# Design review: a helical minibinder for a bacterial PIN domain protein

The target is a bacterial PIN domain-containing protein. Its site lies mostly toward the C-terminus of the sequence shown and combines hydrophobic patches, exposed backbone and an acidic tail.

Target sequence: MDKLYIETSVVSYATAWPSRDIAIAGLQQQARDWWANERHAFELVTSQLTLDEAGDGDPSAAADRLKLLDGLPLVDIDQNVEALAHRLIDAHTMPEKAMADAFHVAAAALGGVKYLLTLNCRHIANAHELPRIYNLLDAEGLGQLLICTPTEFLGNDDDDDQPDSR

Starting binder, 79 residues in three helices: MRRLRRRASRLIAPIERQIARTPNEEYRRFLRRQINIIQEVAAEEPDTPAARRRQRRRLRFILRIAERDFRWVQELVRQ

Co-folded model of the target and the binder:
């Protein structure tokens, strides 16, 4: 099975108190559905950065997030991850305010995983930044990573391989 | 798997046409990346029923990712 890196926003949305904002509530439901139905197809990994972020804030909410991450293998946050994260920022591929997000991208890319799962559409999974992120990763020899959101797994595509019966 | 391969072909053709008409090299690499991934997964020859089911599941969501990336480039080049 392919390895998939869980970034903090996924567990935050999956455990958050229901939002009255319809758009946010939709993302919460997608995160919960992915966690319930899709995670088993992958070898889930995360990092100490995700654990640190998930443990921050309200203790009850933090406990809920950390429960989902319990027992997951950790990819390293080392000097190479730090250097790649800073290159993402310094090359203006990602904005400086997104340094923690750059660390997640760098950890996934250097951690040998196939997929980065995120709901961070502001700084990771968006039309303007993702082509630039991929371009920098390709130049670094790290072009194997595929960045995705729960949305891409939760379609209503009922593809079956059976031919038409009649 | 026949339906998934047909779906892949229907998606790859317009993506290739978009690549041909898009001068931005970064956008061309972005779309080419998705075509390569689709073709790689579709070409796998798994030897167990479970591995074949995993291949079909992977191809389905990879096609959805490629559709997203295609829509994004279409929006970016409209400017």
């Amino acid at each position: 099975m392919d390895k998939l890196y869980i970034e903090t926003s996924v567990v935050s949305y999956a455990t958050a108190w229901p939002s009255r904002d319809i758009a946010i509530a939709g993302l919460q439901q997608q995160a919960r559905d992915w966690w319930a139905n899709e995670r088993h197809a992958f070898e889930l990994v995360t990092s100490q950065l995700t654990l640190d972020e998930a443990g921050d804030g309200d203790p009850s909410a933090a406990a809920d997030r950390l429960k989902l991450l319990d027992g997951l293998p950790l990819v390293d946050i080392d000097q190479n991850v730090e250097a790649l994260a800073h290159r993402l920022i310094d090359a203006h591929t990602m904005p400086e305010k997104a340094m923690a997000d750059a660390f997640h991208v760098a950890a996934a890319a250097l951690g040998g995983v196939k997929y980065l799962l995120t709901l961070n559409c502001r700084h990771i999974a968006n039309a303007h930044e993702l082509p630039r992120i991929y371009n920098l990763l390709d130049a670094e020899g790290l072009g194997q990573l595929l960045i995705c959101t729960p949305t891409e797994f939760l379609g209503n595509d009922d593809d079956d391989d059976q031919p038409d019966s009649r | 798997m026949r339906r998934l391969r047909r779906r892949a072909s229907r998606l790859i053709a317009p993506i290739e046409r978009q690549i041909a008409r898009t001068p931005n090299e970064e956008y061309r690499r972005f779309l080419r990346r998705q075509i390569n991934i689709i073709q790689e997964v579709a070409a796998e020859e798994p030897d167990t029923p479970a591995a074949r089911r995993r291949q079909r599941r992977r191809l389905r969501f990879i096609l959805r990712i490629a559709e997203r990336d295609f829509r994004w480039v279409q929006e970016l080049v409209r400017q």

All structures and binding changes described here come from computational prediction, not from experiment. Substitutions are always in the binder, and each mutant is built on and compared with the best design so far, called the template.

## 1. Arg7 and Arg64

Serine replaces Arg7, which forms a salt bridge with target Asp157, and lysine replaces Arg64, which touches target Glu152 and hydrogen-bonds to its backbone. Incorporating both is predicted to leave affinity about the same. Lys64 still touches Glu152, but the salt bridge and hydrogen bond disappear, suggesting that neither is essential here.

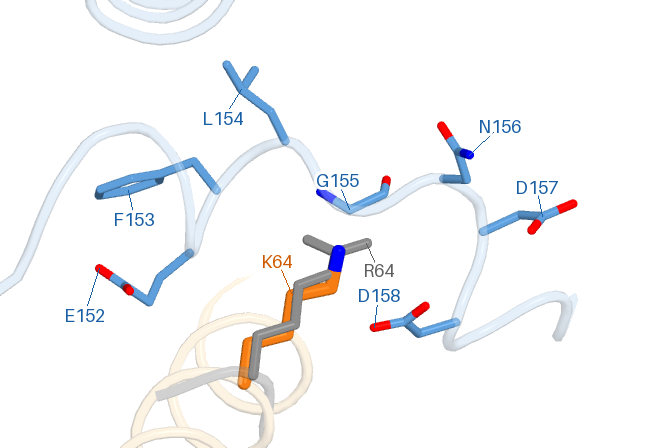
Lysine (new, orange) in place of Arg64 (old, gray), with target residues Glu152 through Asp158 in blue. Here and below, any dashes link polar atoms that lie close in one sampled model; only those that persist from model to model count as bonds in the text.

## 2. Leu4 and Phe61

This mutant has alanine in place of Leu4, which touches target Asp159, and glutamate in place of Phe61, which sits against target Phe42, Tyr115 and Phe153. Relative to the template, predicted binding deteriorates. Ala4 has no steady partner, while Glu61 stays in the aromatic cluster and hydrogen-bonds to Tyr115. Burying a charge there probably costs more than that bond returns.

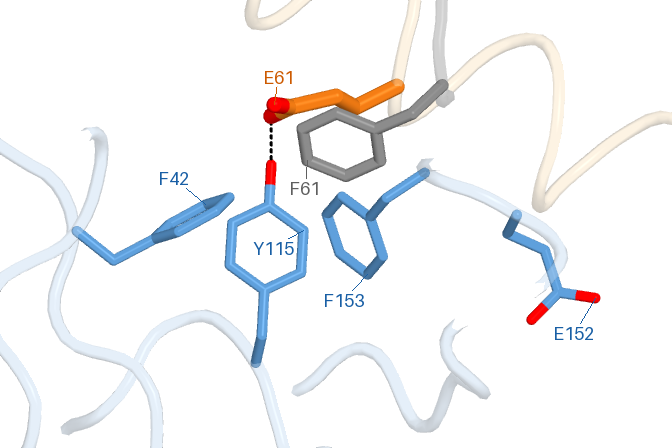
Glutamate in place of Phe61, beside target Phe42, Tyr115 and Phe153.

## 3. Arg2 and Arg64

Histidine replaces Arg2, which has no steady contact, and glutamate replaces Arg64, beside target Glu152. The pair renders the binder neither more nor less potent in predicted binding. His2 reaches target Asp164 and Arg166, and Glu64 lies against Glu152 without the backbone bond. Position 64 seems to tolerate charge reversal, although the new tail contacts could be compensating.

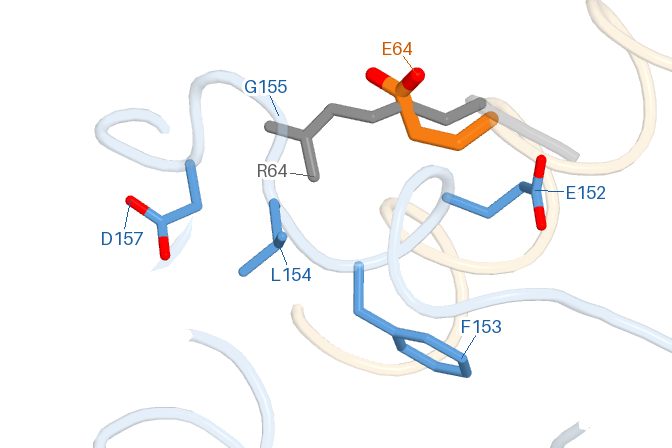
Glutamate in place of Arg64, near target Glu152, Phe153 and Asp157.

## 4. Phe30, Arg56 and Phe61

Leucine replaces both Phe30, which rests on target Leu130, Pro131 and Tyr134, and the unengaged Arg56. Methionine replaces Phe61 at the aromatic cluster. Incorporating all three is expected to reduce affinity. Leu30 loses target Leu130, Met61 loses target Phe42, and Leu56 only grazes target Asp160. Thinner packing at either hydrophobic patch could be responsible.

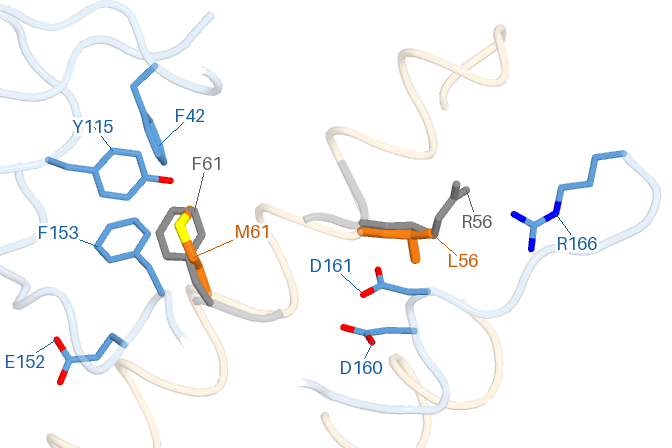
Methionine in place of Phe61 and leucine in place of Arg56, with target Phe42, Tyr115, Phe153 and Asp160.

## 5. Tyr27, Phe61 and Glu67

Alanine replaces Tyr27, which brushes target Pro131; isoleucine replaces Phe61 at the aromatic cluster; and arginine replaces Glu67, which has no steady partner. Predicted binding improves, and this mutant becomes the template.

Ala27 makes no lasting contact, Ile61 keeps the same aromatic neighbors, and Arg67 forms a salt bridge with target Asp160. Exchanging an acid for a base plausibly suits the acidic tail, and isoleucine may fit the cluster better, but their contributions cannot be separated from that of Ala27.

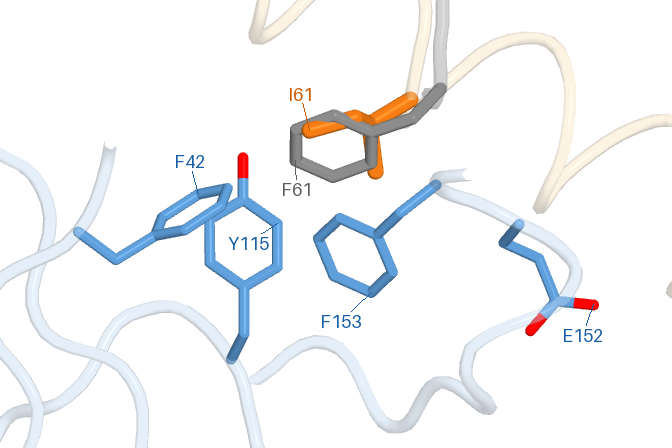
Isoleucine in place of Phe61, among target Phe42, Tyr115 and Phe153.

## 6. Arg10 and Phe30

Asparagine replaces Arg10, which grazes target Asp160, and valine replaces Phe30 on the patch around target Pro131. These substitutions render the binder less potent in modelled binding. Asn10 is unengaged, binder Glu26 loses its contacts, and Val30 misses target Leu130, as leucine did. Position 30 probably needs enough reach to span the patch.

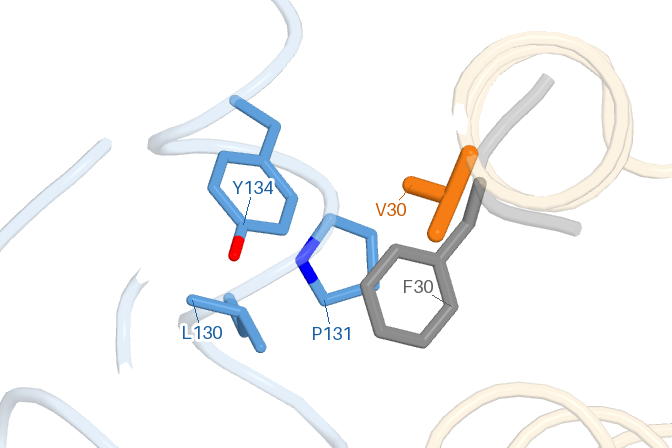
Valine in place of Phe30, facing target Leu130, Pro131 and Tyr134.

## 7. Ile61 and Arg67

Methionine replaces Ile61 at the aromatic cluster, and glutamine replaces Arg67, the partner of target Asp160. Incorporating both is predicted to reduce affinity sharply. Met61 touches the same aromatic residues, but Gln67 loses the salt bridge. The missing charge may matter, as may the cost of ordering a flexible methionine.

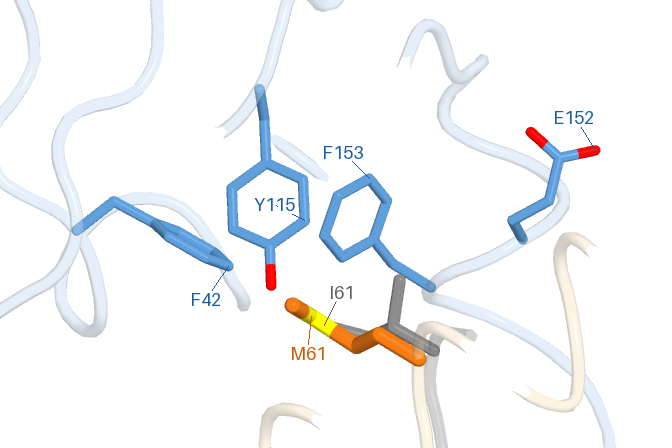
Methionine in place of Ile61, beside target Phe42, Tyr115 and Phe153.

## 8. Glu26, Phe30 and Trp72

Aspartate replaces Glu26, which contacts target Pro131, Arg132 and Asn135; methionine replaces nearby Phe30; and leucine replaces Trp72, which covers target Ala125 through Ala127 and Leu130. Relative to the template, computed binding is essentially unchanged.

Asp26 keeps the hydrogen bond to Asn135, and Leu72 covers less surface. Unlike leucine or valine at its position, Met30 retains target Leu130, supporting the idea that reach matters more than aromaticity.

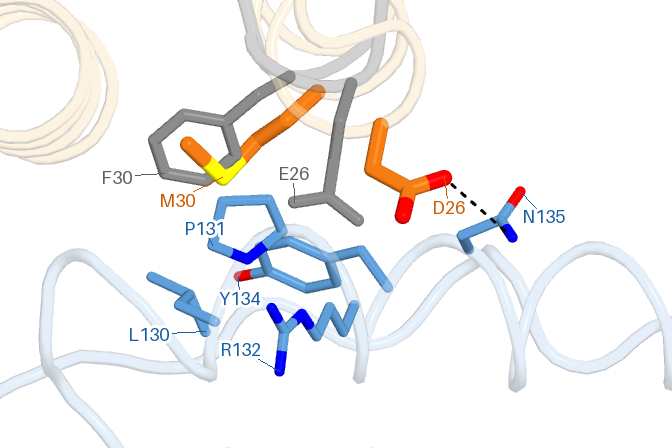
Aspartate in place of Glu26 and methionine in place of Phe30, with target Leu130, Pro131, Tyr134 and Asn135.

## 9. Glu26 and Glu75

Aspartate again replaces Glu26, beside target Pro131, Arg132 and Asn135, while arginine replaces the unengaged Glu75. This leaves the binder's predicted potency about where it was. Asp26 holds only the hydrogen bond to Asn135, and Arg75 finds no partner. The longer glutamate's packing appears dispensable in this template.

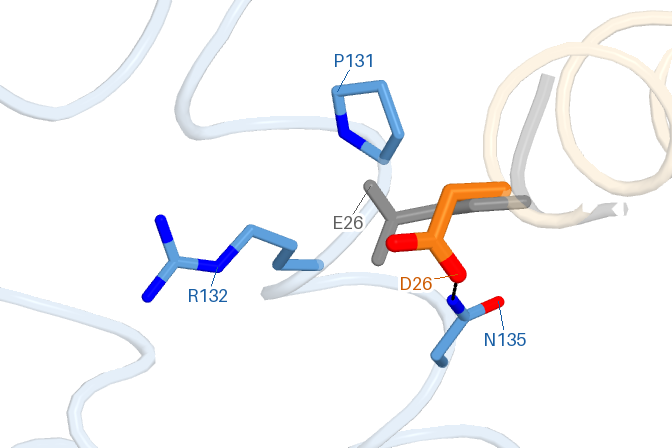
Aspartate in place of Glu26, near target Pro131, Arg132 and Asn135.

## 10. Ile61 and Leu76

Leucine replaces Ile61 at the aromatic cluster, and asparagine replaces Leu76, which lies on target Ala127 and His128. Incorporating them is not expected to alter affinity appreciably. Leu61 trades target Phe42 for Glu152, Asn76 only skims Ala127, and binder Ile37 settles against target Leu146. Another branched aliphatic residue seems acceptable at 61, and position 76 looks peripheral.

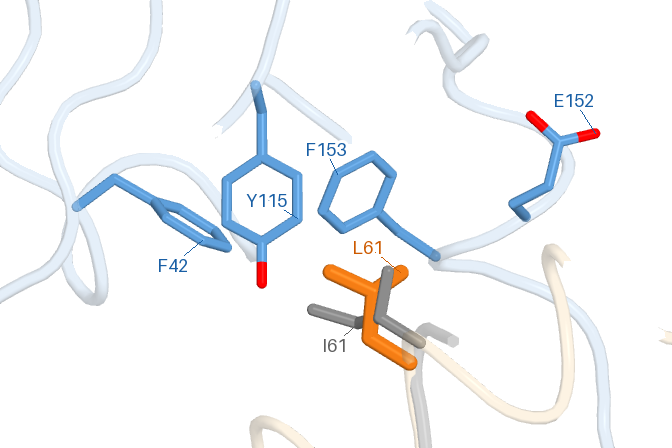
Leucine in place of Ile61, with target Phe42, Tyr115, Glu152 and Phe153.

## 11. Arg29 and Leu76

This mutant has asparagine in place of Arg29, which hydrogen-bonds to target Asn135, and isoleucine in place of Leu76, on target Ala127 and His128. Predicted binding holds roughly steady. Ile76 preserves the packing, but neither Asn29 nor binder Glu26 now bonds to Asn135, suggesting that this polar contact contributes little here.

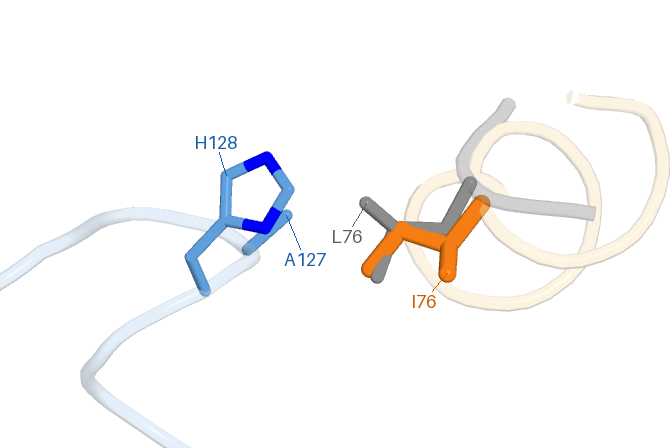
Isoleucine in place of Leu76, beside target Ala127 and His128.

## 12. Ile37 and Ala42

On helix 2, histidine replaces Ile37, which lightly touches target Leu146, and valine replaces Ala42, which has no steady contact. The pair renders the binder more potent in predicted binding, and this mutant becomes the template.

His37 hydrogen-bonds to the backbone of target Gly143 and rests against Gln144 and Leu146, while binder Arg33 gains contact with target Asp138. A ring that both packs and hydrogen-bonds should suit this exposed loop. Val42 stays off the interface, though an indirect contribution cannot be excluded.

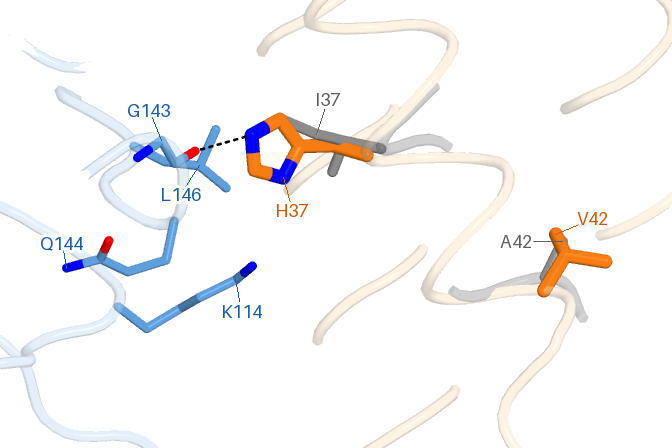
Histidine in place of Ile37 and valine in place of Ala42, with target Lys114, Gly143, Gln144 and Leu146.

## 13. Glu26 and Gln34

Aspartate replaces Glu26, beside target Pro131, Arg132 and Asn135, and histidine replaces Gln34, which brushes target Tyr134 and Leu146. Incorporating both is predicted to reduce affinity greatly.

Asp26 keeps only its bond to Asn135, and His34 grazes Tyr134. Binder Arg29 loses its bond to Asn135, and Arg33 its packing against target Asp138. Since aspartate is tolerated in mutants 8 and 9, suspicion falls on His34 or the combination, but the contacts do not explain so large a drop.

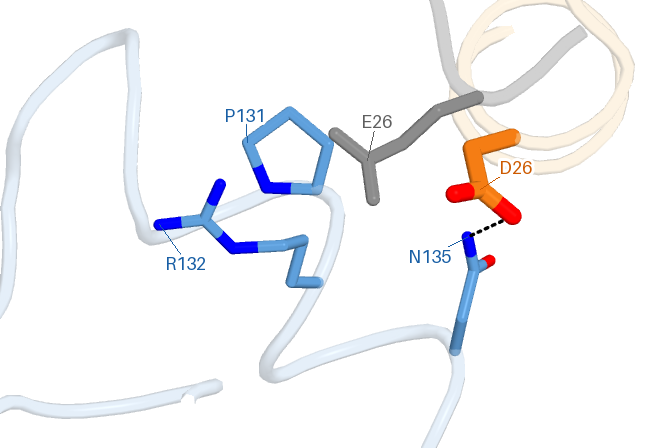
Aspartate in place of Glu26, facing target Pro131, Arg132 and Asn135.

## 14. Arg7, Arg60 and Arg64

Tyrosine replaces Arg7, now paired with target Asp158 and Asp160, and isoleucine replaces Arg60, which grazes Asp158. Leucine replaces Arg64, now bonded to the backbone of target Phe153 and Gly155. Relative to the template, modelled binding deteriorates severely.

The binder docks differently, with Tyr7 unengaged, Ile60 on target Glu152 and Phe153, and Leu64 on target Leu146 and Glu152. Arg7 and Arg64 are replaceable in earlier mutants, so the cause may be the combined loss of charge near the acidic tail, or new hydrophobic surface favoring another orientation.

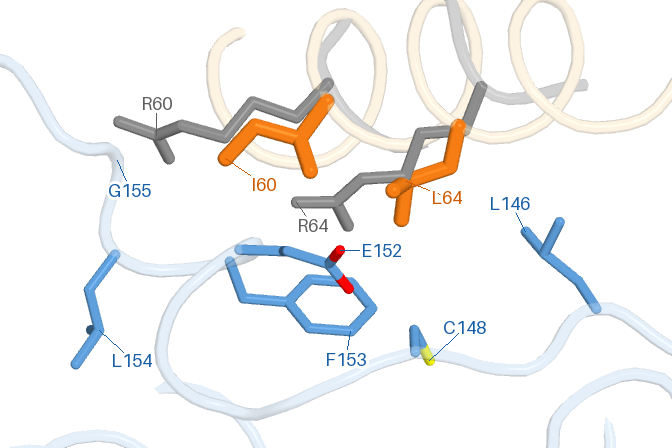
Leucine in place of Arg64 and isoleucine in place of Arg60, near target Leu146, Glu152 and Phe153, with the old binder overlaid on the new pose.

## 15. Glu26, His37 and Ile61

Aspartate replaces Glu26 near target Asn135, leucine replaces His37 at target Gly143, and arginine replaces Ile61 at the aromatic cluster. Together they render the binder far less potent in predicted binding. Its placement is too uncertain for contacts to be read. Chemically, leucine cannot make histidine's side-chain hydrogen bond, and arginine probably fits poorly in a hydrophobic site.

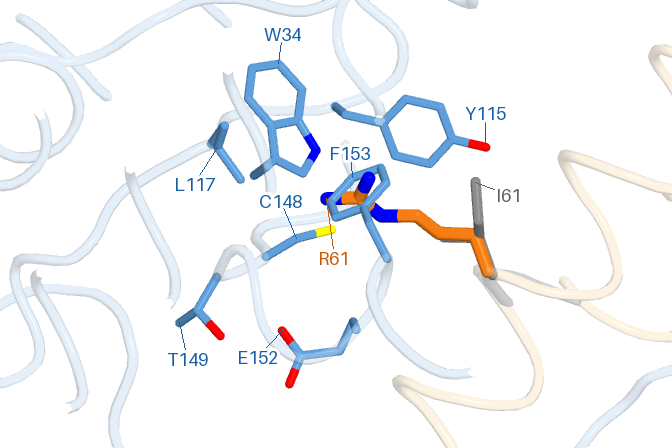
Arginine in place of Ile61, overlaid on the template's pose near target Tyr115, Cys148 and Phe153.

## 16. Arg33 and His37

Tyrosine replaces Arg33, which forms a salt bridge with target Asp138 and bonds to the backbone of Gly143 and Leu145. Asparagine replaces His37 on the same target loop. Incorporating both is expected to reduce affinity steeply.

The backbone bonds survive and Asn37 adds a bond to target Lys114, but the salt bridge and histidine's packing are gone. Hydrogen bonds alone appear insufficient here.

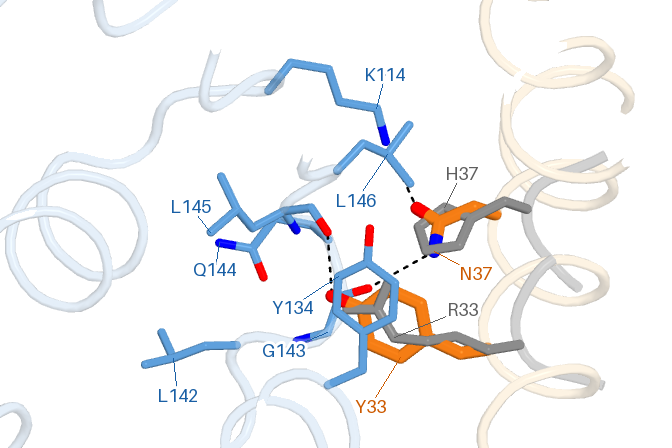
Tyrosine in place of Arg33 and asparagine in place of His37, with target Lys114, Tyr134 and Leu142 through Leu146.

## 17. Arg57, Ile61 and Trp72

Along helix 3, valine replaces Arg57, on target Ala41 and Phe42; tryptophan replaces Ile61 at the aromatic cluster; and serine replaces Trp72, on the patch around target Ala127. Predicted binding falls far below the template's. No reliable binding mode emerges, so explanations are tentative: Trp61 may crowd the cluster while the smaller residues give up packing on either side.

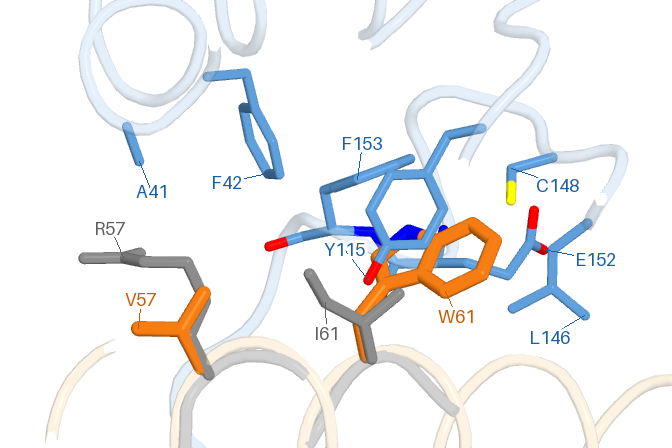
Tryptophan in place of Ile61 and valine in place of Arg57, overlaid on the template's pose near target Ala41, Phe42, Tyr115 and Phe153.

## 18. Pro14 and Ile62

Alanine replaces Pro14, which has no steady contact, and threonine replaces Ile62, which lies against target Leu146. The pair makes the binder neither more nor less potent in computed binding. Ala14 remains unengaged and Thr62 only brushes Leu146. That packing may be minor, or offset by new hydrogen bonds from His37 to target Lys114 and from Arg64 to the backbone of target Leu154.

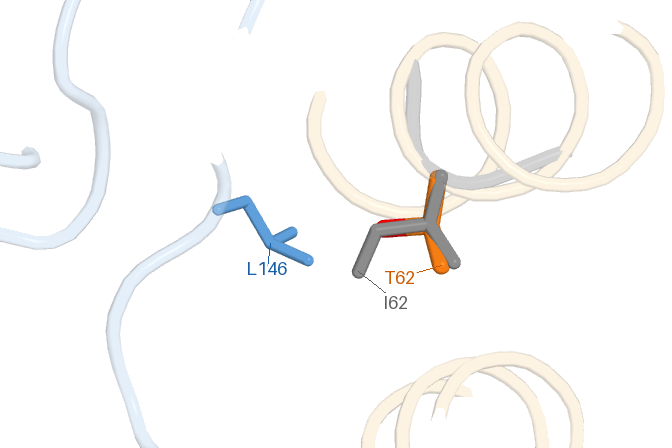
Threonine in place of Ile62, beside target Leu146.

## The resulting design

Mutant 12 is the best overall and is predicted to bind far better than the starting design. It carries Ala27, Ile61 and Arg67 from mutant 5, together with His37 and Val42.

Final sequence: MRRLRRRASRLIAPIERQIARTPNEEARRFLRRQINHIQEVVAEEPDTPAARRRQRRRLRIILRIARRDFRWVQELVRQ

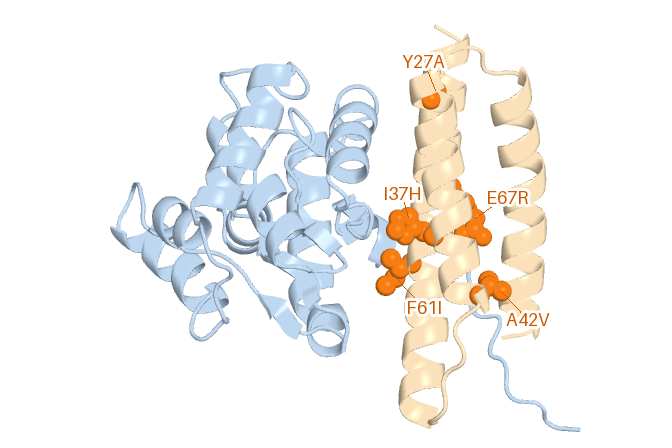
The final complex, with the target pale blue, the binder pale orange and the side chains changed from the start as orange spheres.

## What this target wants

The predictions favor an interface carried by binder helices 2 and 3. Position 61 does best with a branched aliphatic residue, isoleucine or leucine, against the target's aromatic cluster. Mutants with a charge, methionine or tryptophan there all fare worse, though each has other substitutions. Position 30 favors phenylalanine or methionine, which reach target Leu130, over leucine or valine.

At the target's Gly143 loop, the favored pairing is Arg33 and His37, which combine backbone hydrogen bonds with packing and a salt bridge to target Asp138. Neighboring binder Gln34 is safest left alone. Binder Ile65 and Arg68 engage the target strand around Ile147, but are untested.

Near the acidic tail, the predictions favor keeping positive charge, including Arg67, and avoiding the removal of several arginines at once. Binder positions 29, 62 and 76 look more forgiving, and position 72 accepts leucine.